# A minibinder for a winged helix-turn-helix regulator from Absicoccus

The surface covered by this 94-residue minibinder was a largely nonpolar patch, formed by one face of a helix and the neighbouring loops, on a winged helix-turn-helix transcriptional regulator from Absicoccus. Nothing was measured in the lab: all structures were predicted, and each effect was judged from the computed interface.

Target sequence: MVVHMRTIQRINQINDEINCLYHAASTKMGLADSEMMILYLLHDHEKLSQSDIIQRTGMTKQTVNSAIRRMEKGGWIHLGKRTQHRRIISLTLLGKQVLQQVLGPFIQAEEKIFDDWSQEEINLFLKLNCRYRDQLRHIVDHLSSERR

Starting binder sequence: SRISDAEVEEAIDFVRKNISSLTDIQKKAILEILKKKAEQTKSLLAVLRYGAVGLAVFLGKPVEELTEEEINDLALKDPEAREFLDFFRGLANR

Computed backbone of the complex, before any changes:
Amino acid sequence: MVVHMRTIQRINQINDEINCLYHAASTKMGLADSEMMILYLLHDHEKLSQSDIIQRTGMTKQTVNSAIRRMEKGGWIHLGKRTQHRRIISLTLLGKQVLQQVLGPFIQAEEKIFDDWSQEEINLFLKLNCRYRDQLRHIVDHLSSERR
Amino acid sequence: SRISDAEVEEAIDFVRKNISSLTDIQKKAILEILKKKAEQTKSLLAVLRYGAVGLAVFLGKPVEELTEEEINDLALKDPEAREFLDFFRGLANR
């Protein structure tokens, strides 16, 4: 018997499988999911505040703070002095080695996924994901307006 | 001869708390613990971390303050440090 799935159910199944693959990758690299996400972000952005990490990753403040404390204790990051209301996070020499030698090969392999895609396919994939994100944002925004 | 997870973590914590006051005997003991534990593990993260702690011991500076220039200079001037670096680089590349 074939089960008919709604489009959202099919998308959610794919997303769940993708998330499981990223978790498997972090486990094999010996990284917590939050640590992998922060290192990945520091690969793309040399210096970030804790608030930048929260906003860009969507992790809770508690999750980010816990990961930052572990990474600082492990010697991977340096916490700069608080200026105004921000504290800048940057990689130590050890943190750069972890990024380059542990996460770096995964990032390089991940980008190669698209080597067999046409530019048209990549552009369409990005366009459709942006449209979905924007429509979902619209739905979420209207949820908050109904709270009384 | 085996180094437990608890023993290496104790040594690393001791280094962190006492980096400016380690005696020569303490430095040698700590470096030996790091080397033995690094040989026992297949974790690249662990090898990188133990190597960094050992360099901190050699330089008398916290791990987060290490620079590439200091490490290169150390390797040129200190045969024991150079041997330590070669050992850990070999483990990281296996």

In the starting model, the target helix presented Leu94, Gln97, Val98, Gln101 and Val102, flanked by the loop residues Gly30, Leu31 and Trp76. The binder met this patch with Leu44, Leu45, Leu48 and Ala52 from its third helix and Val63 from a loop. Each design was built on the best design so far and compared with it, and all substitutions were in the binder.

Design 1. E64A replaced a loop glutamate that grazed target His78 and Thr92. The design ranked far better than the start, and Ala64 was carried forward. The alanine lay lightly against the same residues and also target Gly75, while binder Leu45 lost its contact with target Leu31. Such small contact changes hardly explained the gain, but a methyl group may have fitted this edge more easily than a long, charged side chain that is costly to shield from water.

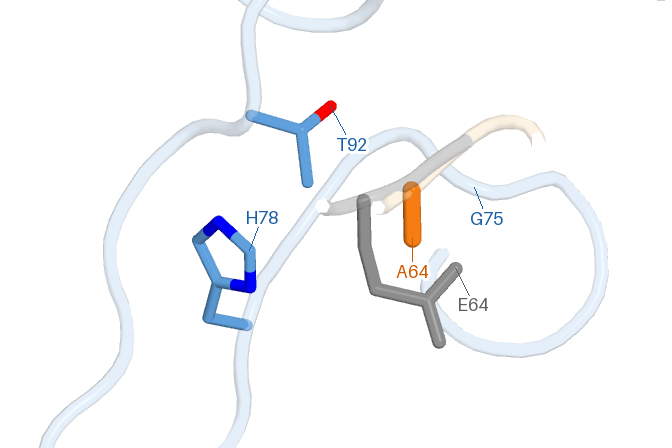
E64A beside target Gly75, His78 and Thr92, with the old side chain in gray, the new one in orange and target residues in blue. The close-ups each come from a single predicted structure, whose polar contacts are dashed; the discussion ignores those that don't recur across predictions.

Design 2. L44D, L45V and A64Y were made together. Leu44 had rested on target Gln101 and Val102, Leu45 on Gly30, Trp76 and Val98, and Ala64 lightly on Gly75, His78 and Thr92. Predicted affinity fell, and the design was dropped. The binder took a different pose, in which none of the new residues held a steady contact. A charge on the nonpolar face, a shorter side chain at 45 or a bulky ring at 64 could each have been responsible.

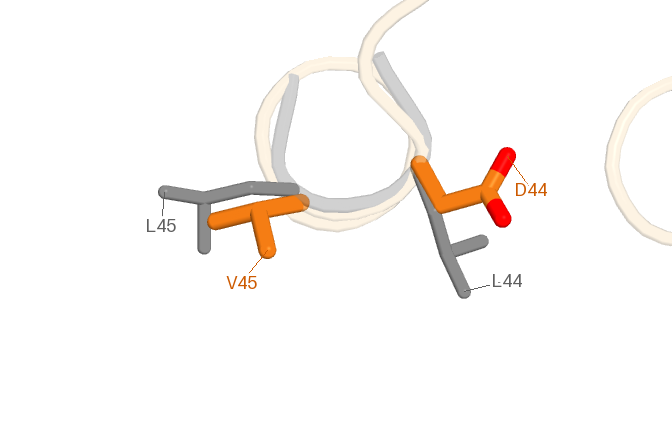
L45V and L44D, with the old binder laid onto the new pose and no target residue close enough to draw.

Design 3. V8I in the first helix and D73E in the fourth changed residues with no steady target contact, while A92Q in the fifth changed one that brushed target Gln101. The combination was predicted to be beneficial and became the best design so far. Gln92 still only brushed Gln101, and Ile8 and Glu73 stayed off the interface. The contacts did not explain the gain, and no single substitution could be credited.

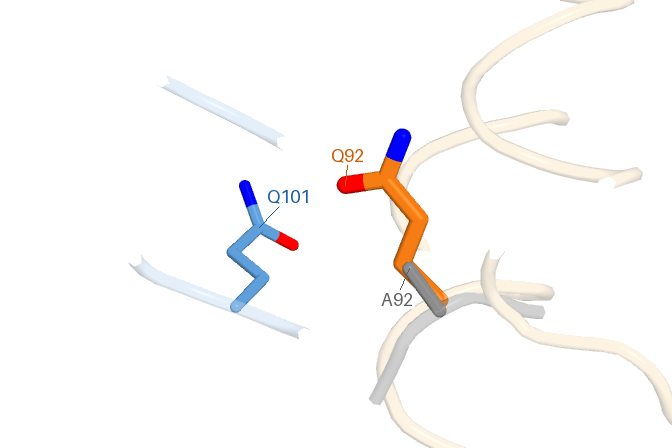
A92Q next to target Gln101.

Design 4. V63A, L66M and E68N altered the loop and the fourth helix. Val63 had sat against target Leu94, and Leu66 and Glu68 had been in slight contact with Leu93. This design ranked worse and was set aside. The pose changed, and all three positions lost steady contact with the target. Trimming Val63 plausibly removed useful nonpolar packing, although its effect could not be separated from the others.

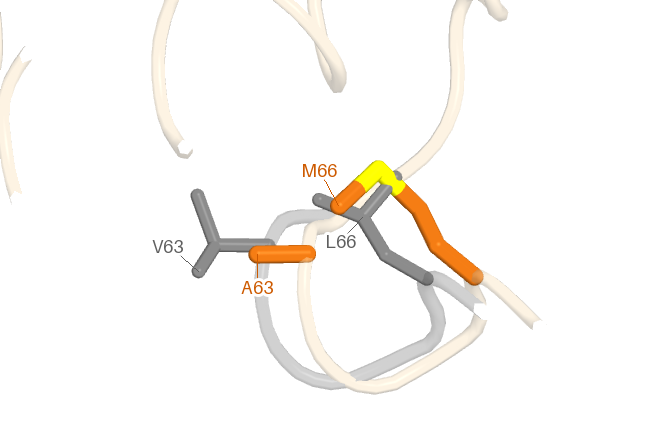
V63A and L66M, with the old binder laid onto the new pose and no target residue near enough to show.

Design 5. A64V enlarged the alanine that lay near target Gly75, His78 and Thr92. The binder was predicted to bind much more weakly, so alanine stayed. Val64 made no steady contact, and the binder sat in a different pose. There may have been too little room at this edge for a side chain that branches so close to the backbone.

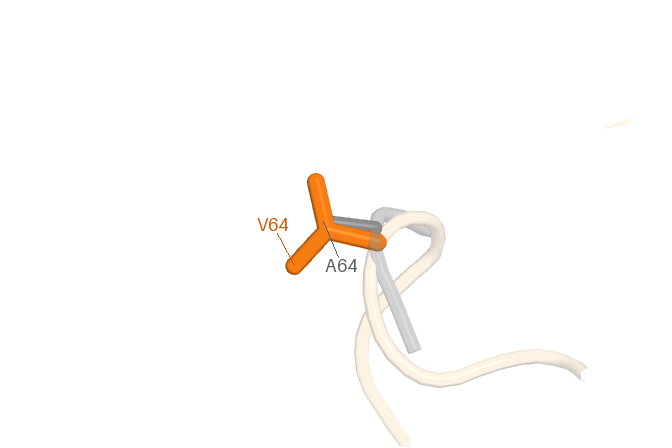
A64V, with the old binder laid onto the new pose and no target residue within drawing range.

Design 6. L31R, L44P and N72D were combined. Of the original residues, only Leu44 had steadily touched the target, at Gln101 and Val102; binder Leu31 and Asn72 lay in the second and fourth helices. The set was predicted to be strongly deleterious and was discarded. The complex could no longer be modelled with confidence. Proline was a natural suspect, because it removes the leucine side chain and can distort a helix, but the two new charges might also have disturbed the binder's fold.

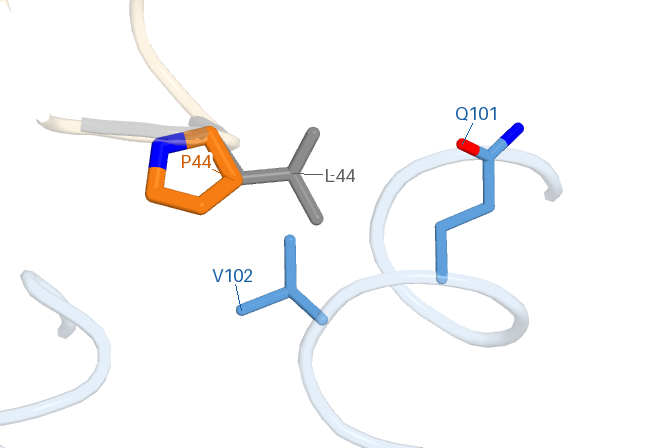
L44P near target Gln101 and Val102, with the variant laid onto the earlier design's pose.

Design 7. A64L put leucine in place of the alanine bordering target Gly75, His78 and Thr92. It ranked worse and was not kept. Again the pose changed, and residue 64 lost steady contact. Glutamate, valine and leucine had each done less well than alanine, which suggested that small size mattered more here than nonpolar character. Valine's larger penalty hinted that shape counted too.

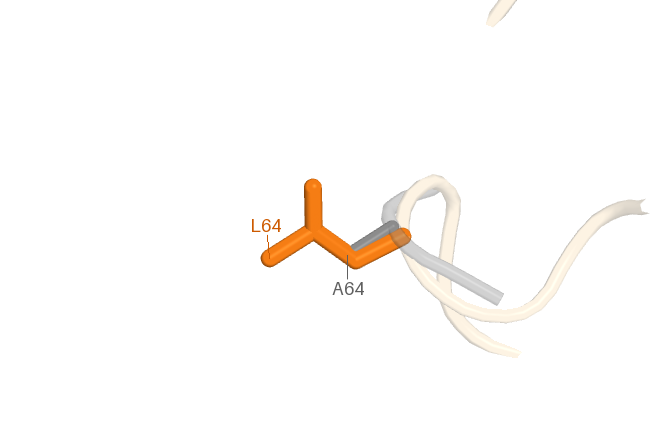
A64L, with the old binder laid onto the new pose and no target residue close enough to draw.

Design 8. L48F exchanged the leucine that nestled against target Gln97, Val98 and Gln101 for an aromatic residue. Predicted affinity fell sharply, and leucine was retained. Phe48 still met both glutamines but no longer reached Val98, and binder Leu44 lost its contact with Gln101. In this sequence background, the flat ring seemed to follow the target helix less closely than leucine did.

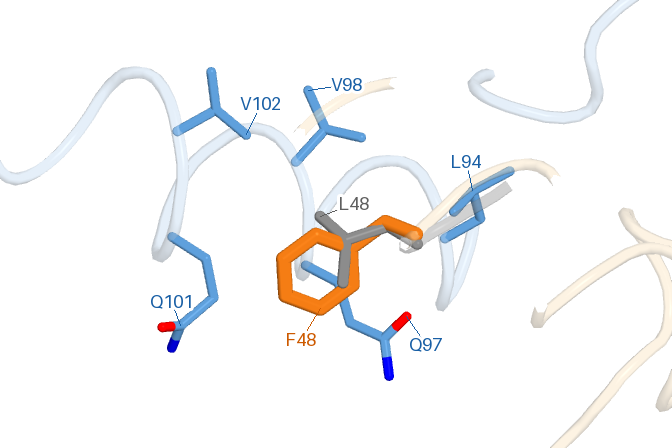
L48F among target Leu94, Gln97, Val98, Gln101 and Val102.

Design 9. L74A shortened a residue in the fourth helix that had no steady contact with the target. The design was predicted to bind more tightly and became the best design so far. Ala74 made no steady contact either, so the gain was presumably indirect, perhaps through a small change in how the binder's helices settled together.

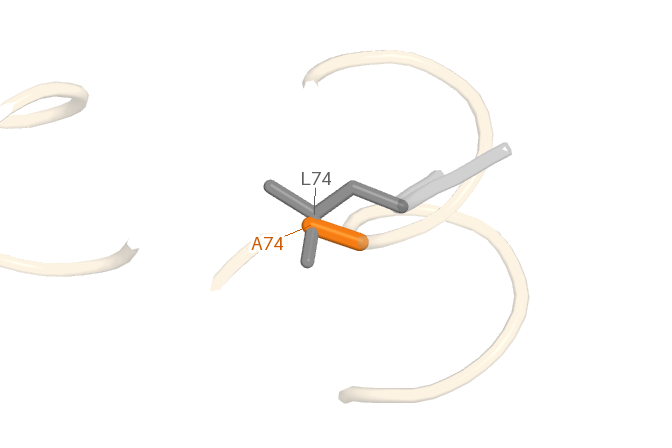
L74A, with no target residue near enough to show.

Design 10. L66I swapped a loop leucine that grazed target Leu93 for its isomer. The substitution was predicted to be deleterious and was not carried forward. Ile66 grazed Leu93 just as before, so the contacts offered no explanation. Branching nearer the backbone may have suited the loop less well.

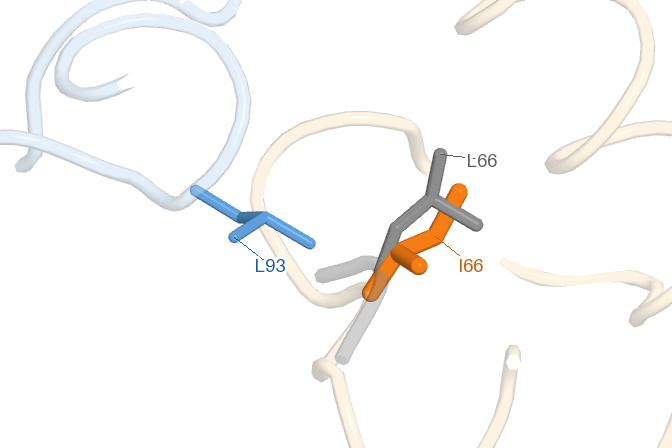
L66I beside target Leu93.

Design 11. L48F was tried again, now with Ala74 present, replacing the leucine that lay against target Gln97, Val98 and Gln101. It was predicted to be roughly neutral, and the best design so far kept Leu48. As in design 8, Phe48 met the glutamines but missed Val98, and binder Leu44 lost Gln101. The same contact losses had thus accompanied very different outcomes and could not alone explain the earlier drop. The cost of phenylalanine apparently depended on the rest of the binder, or reflected variability in the prediction.

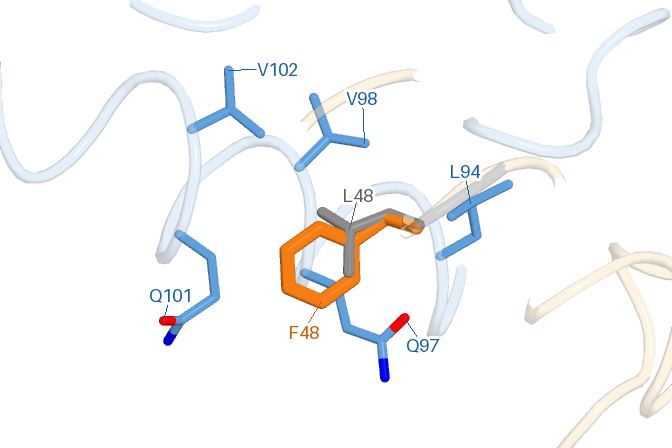
L48F in the Ala74 background, with target Leu94, Gln97, Val98, Gln101 and Val102.

Design 12. L48M placed an unbranched, flexible side chain where leucine had met target Gln97, Val98 and Gln101. The design ranked far worse and was dropped. Met48 kept all of those contacts, but binder Leu44 lost Gln101. Binder Arg16, which had been lying against target Lys73 despite their like charges, lost that contact too. Methionine may have seated the binder less firmly, though the contacts gave no clear reason for so large a fall.

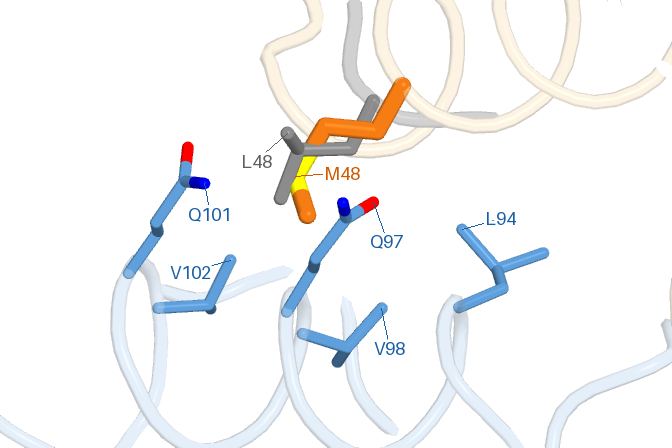
L48M facing target Leu94, Gln97, Val98, Gln101 and Val102.

Design 13. L48A, A64S and I71V came together. Leu48 had covered target Gln97, Val98 and Gln101, Ala64 had skimmed Gly75, His78 and Thr92, and Ile71 in the fourth helix had grazed Leu93. Predicted affinity fell steeply, and none of the substitutions was kept. No reliable binding pose emerged. Removing most of the side chain at 48 was a likely cause, but this design could not distinguish it from the other changes.

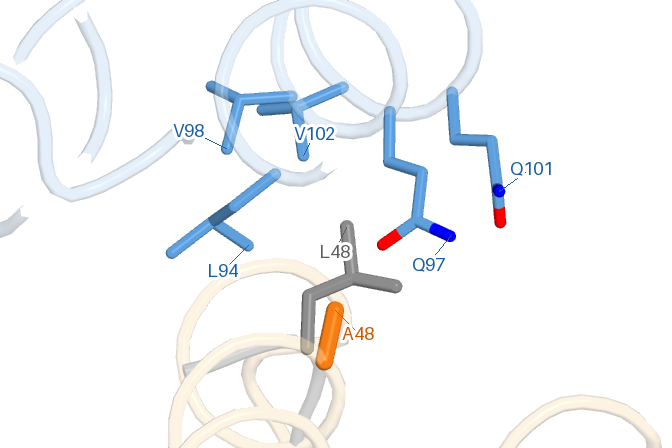
L48A with target Leu94, Gln97, Val98, Gln101 and Val102, the variant laid onto the earlier design's pose.

Design 14. L44S, L45F and I71V were made at once. Leu44 had rested on target Gln101 and Val102, and Ile71 had brushed Leu93. Leu45 had by this stage spanned Gly30, Leu31, Trp76, Val98 and Val102. The binder was predicted to bind much more weakly, and the design was set aside. Ser44 only grazed Val102, Phe45 retained just Trp76 and Val98, and Val71 still brushed Leu93. Binder Arg16 also stopped packing against target Lys73. Thinner coverage of the nonpolar patch probably contributed, though no substitution was isolated.

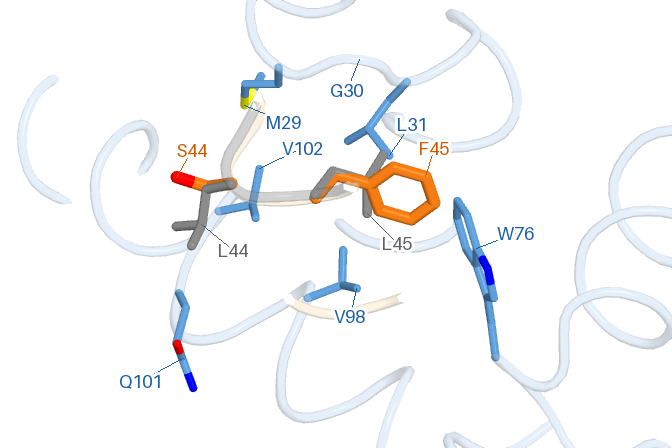
L45F and L44S with target Met29, Gly30, Leu31, Trp76, Val98, Gln101 and Val102.

Design 15. L48A alone cut back the leucine that lay on target Gln97, Val98 and Gln101. It was predicted to be strongly deleterious, so Leu48 remained. Once more the binder could not be placed with confidence, probably because a methyl group was too short to fill the middle of the interface. This substitution was therefore enough to account for design 13, leaving the effects of Ser64 and Val71 unknown.

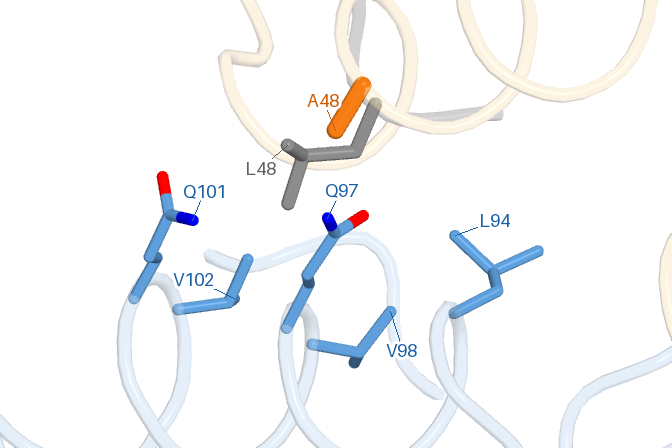
L48A alone, laid onto the earlier design's pose, with target Leu94, Gln97, Val98, Gln101 and Val102.

Design 16. R49I replaced an arginine in the third helix that made glancing contact with target Leu94. The design ranked about the same, and arginine was kept. Ile49 lightly touched both Leu94 and Trp76. The position probably lay too far toward the rim for either the charge or the added nonpolar contact to matter much.

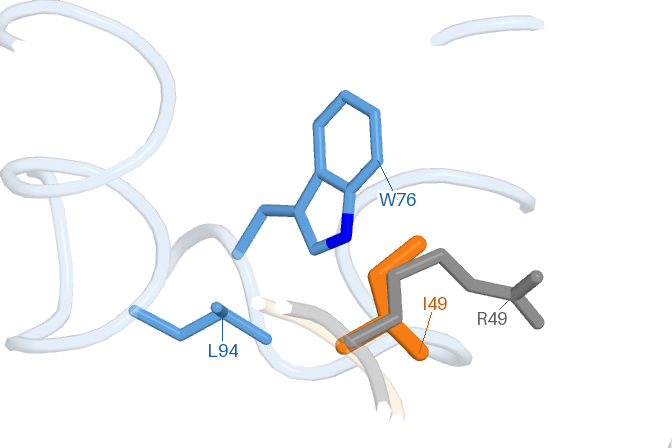
R49I near target Trp76 and Leu94.

The best design overall was design 9, which carried V8I, E64A, D73E, L74A and A92Q. It ranked far better than the start, and its interface was predicted with confidence.

Final binder sequence: SRISDAEIEEAIDFVRKNISSLTDIQKKAILEILKKKAEQTKSLLAVLRYGAVGLAVFLGKPVAELTEEEINEAALKDPEAREFLDFFRGLQNR

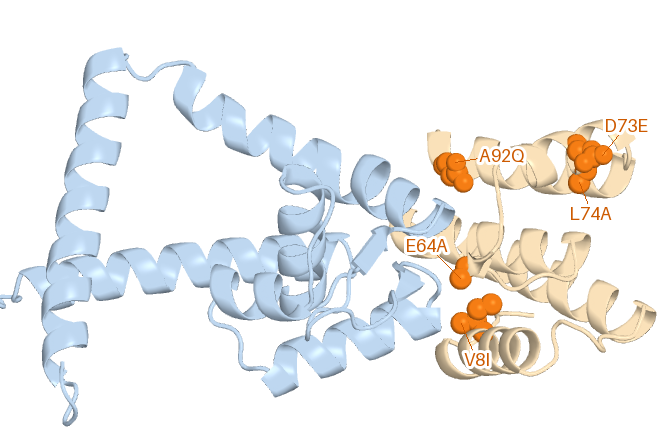
The final complex, with the target in pale blue, the binder in pale orange and the side chains that differ from the start as orange spheres.

For this target, the predictions favored a helix presenting leucines to the nonpolar patch: binder Leu44 on target Gln101 and Val102, Leu45 across Gly30, Leu31, Trp76, Val98 and Val102, and Leu48 on Gln97, Val98 and Gln101. The evidence was clearest at 48, where alanine and methionine ranked far worse and phenylalanine was neutral at best. Polar residues or proline at 44, and valine or phenylalanine at 45, appeared only in combinations, all of which ranked lower.

Around that core, binder Ala52 and Val63 supplied small nonpolar contacts with target Leu94, and Arg16 lay against target Lys73, although none was tested alone. The predictions favored alanine at 64, with glutamate, valine and leucine best avoided there. They also preferred leucine to isoleucine at 66 and, away from the interface, alanine to leucine at 74, while position 49 accepted either arginine or isoleucine.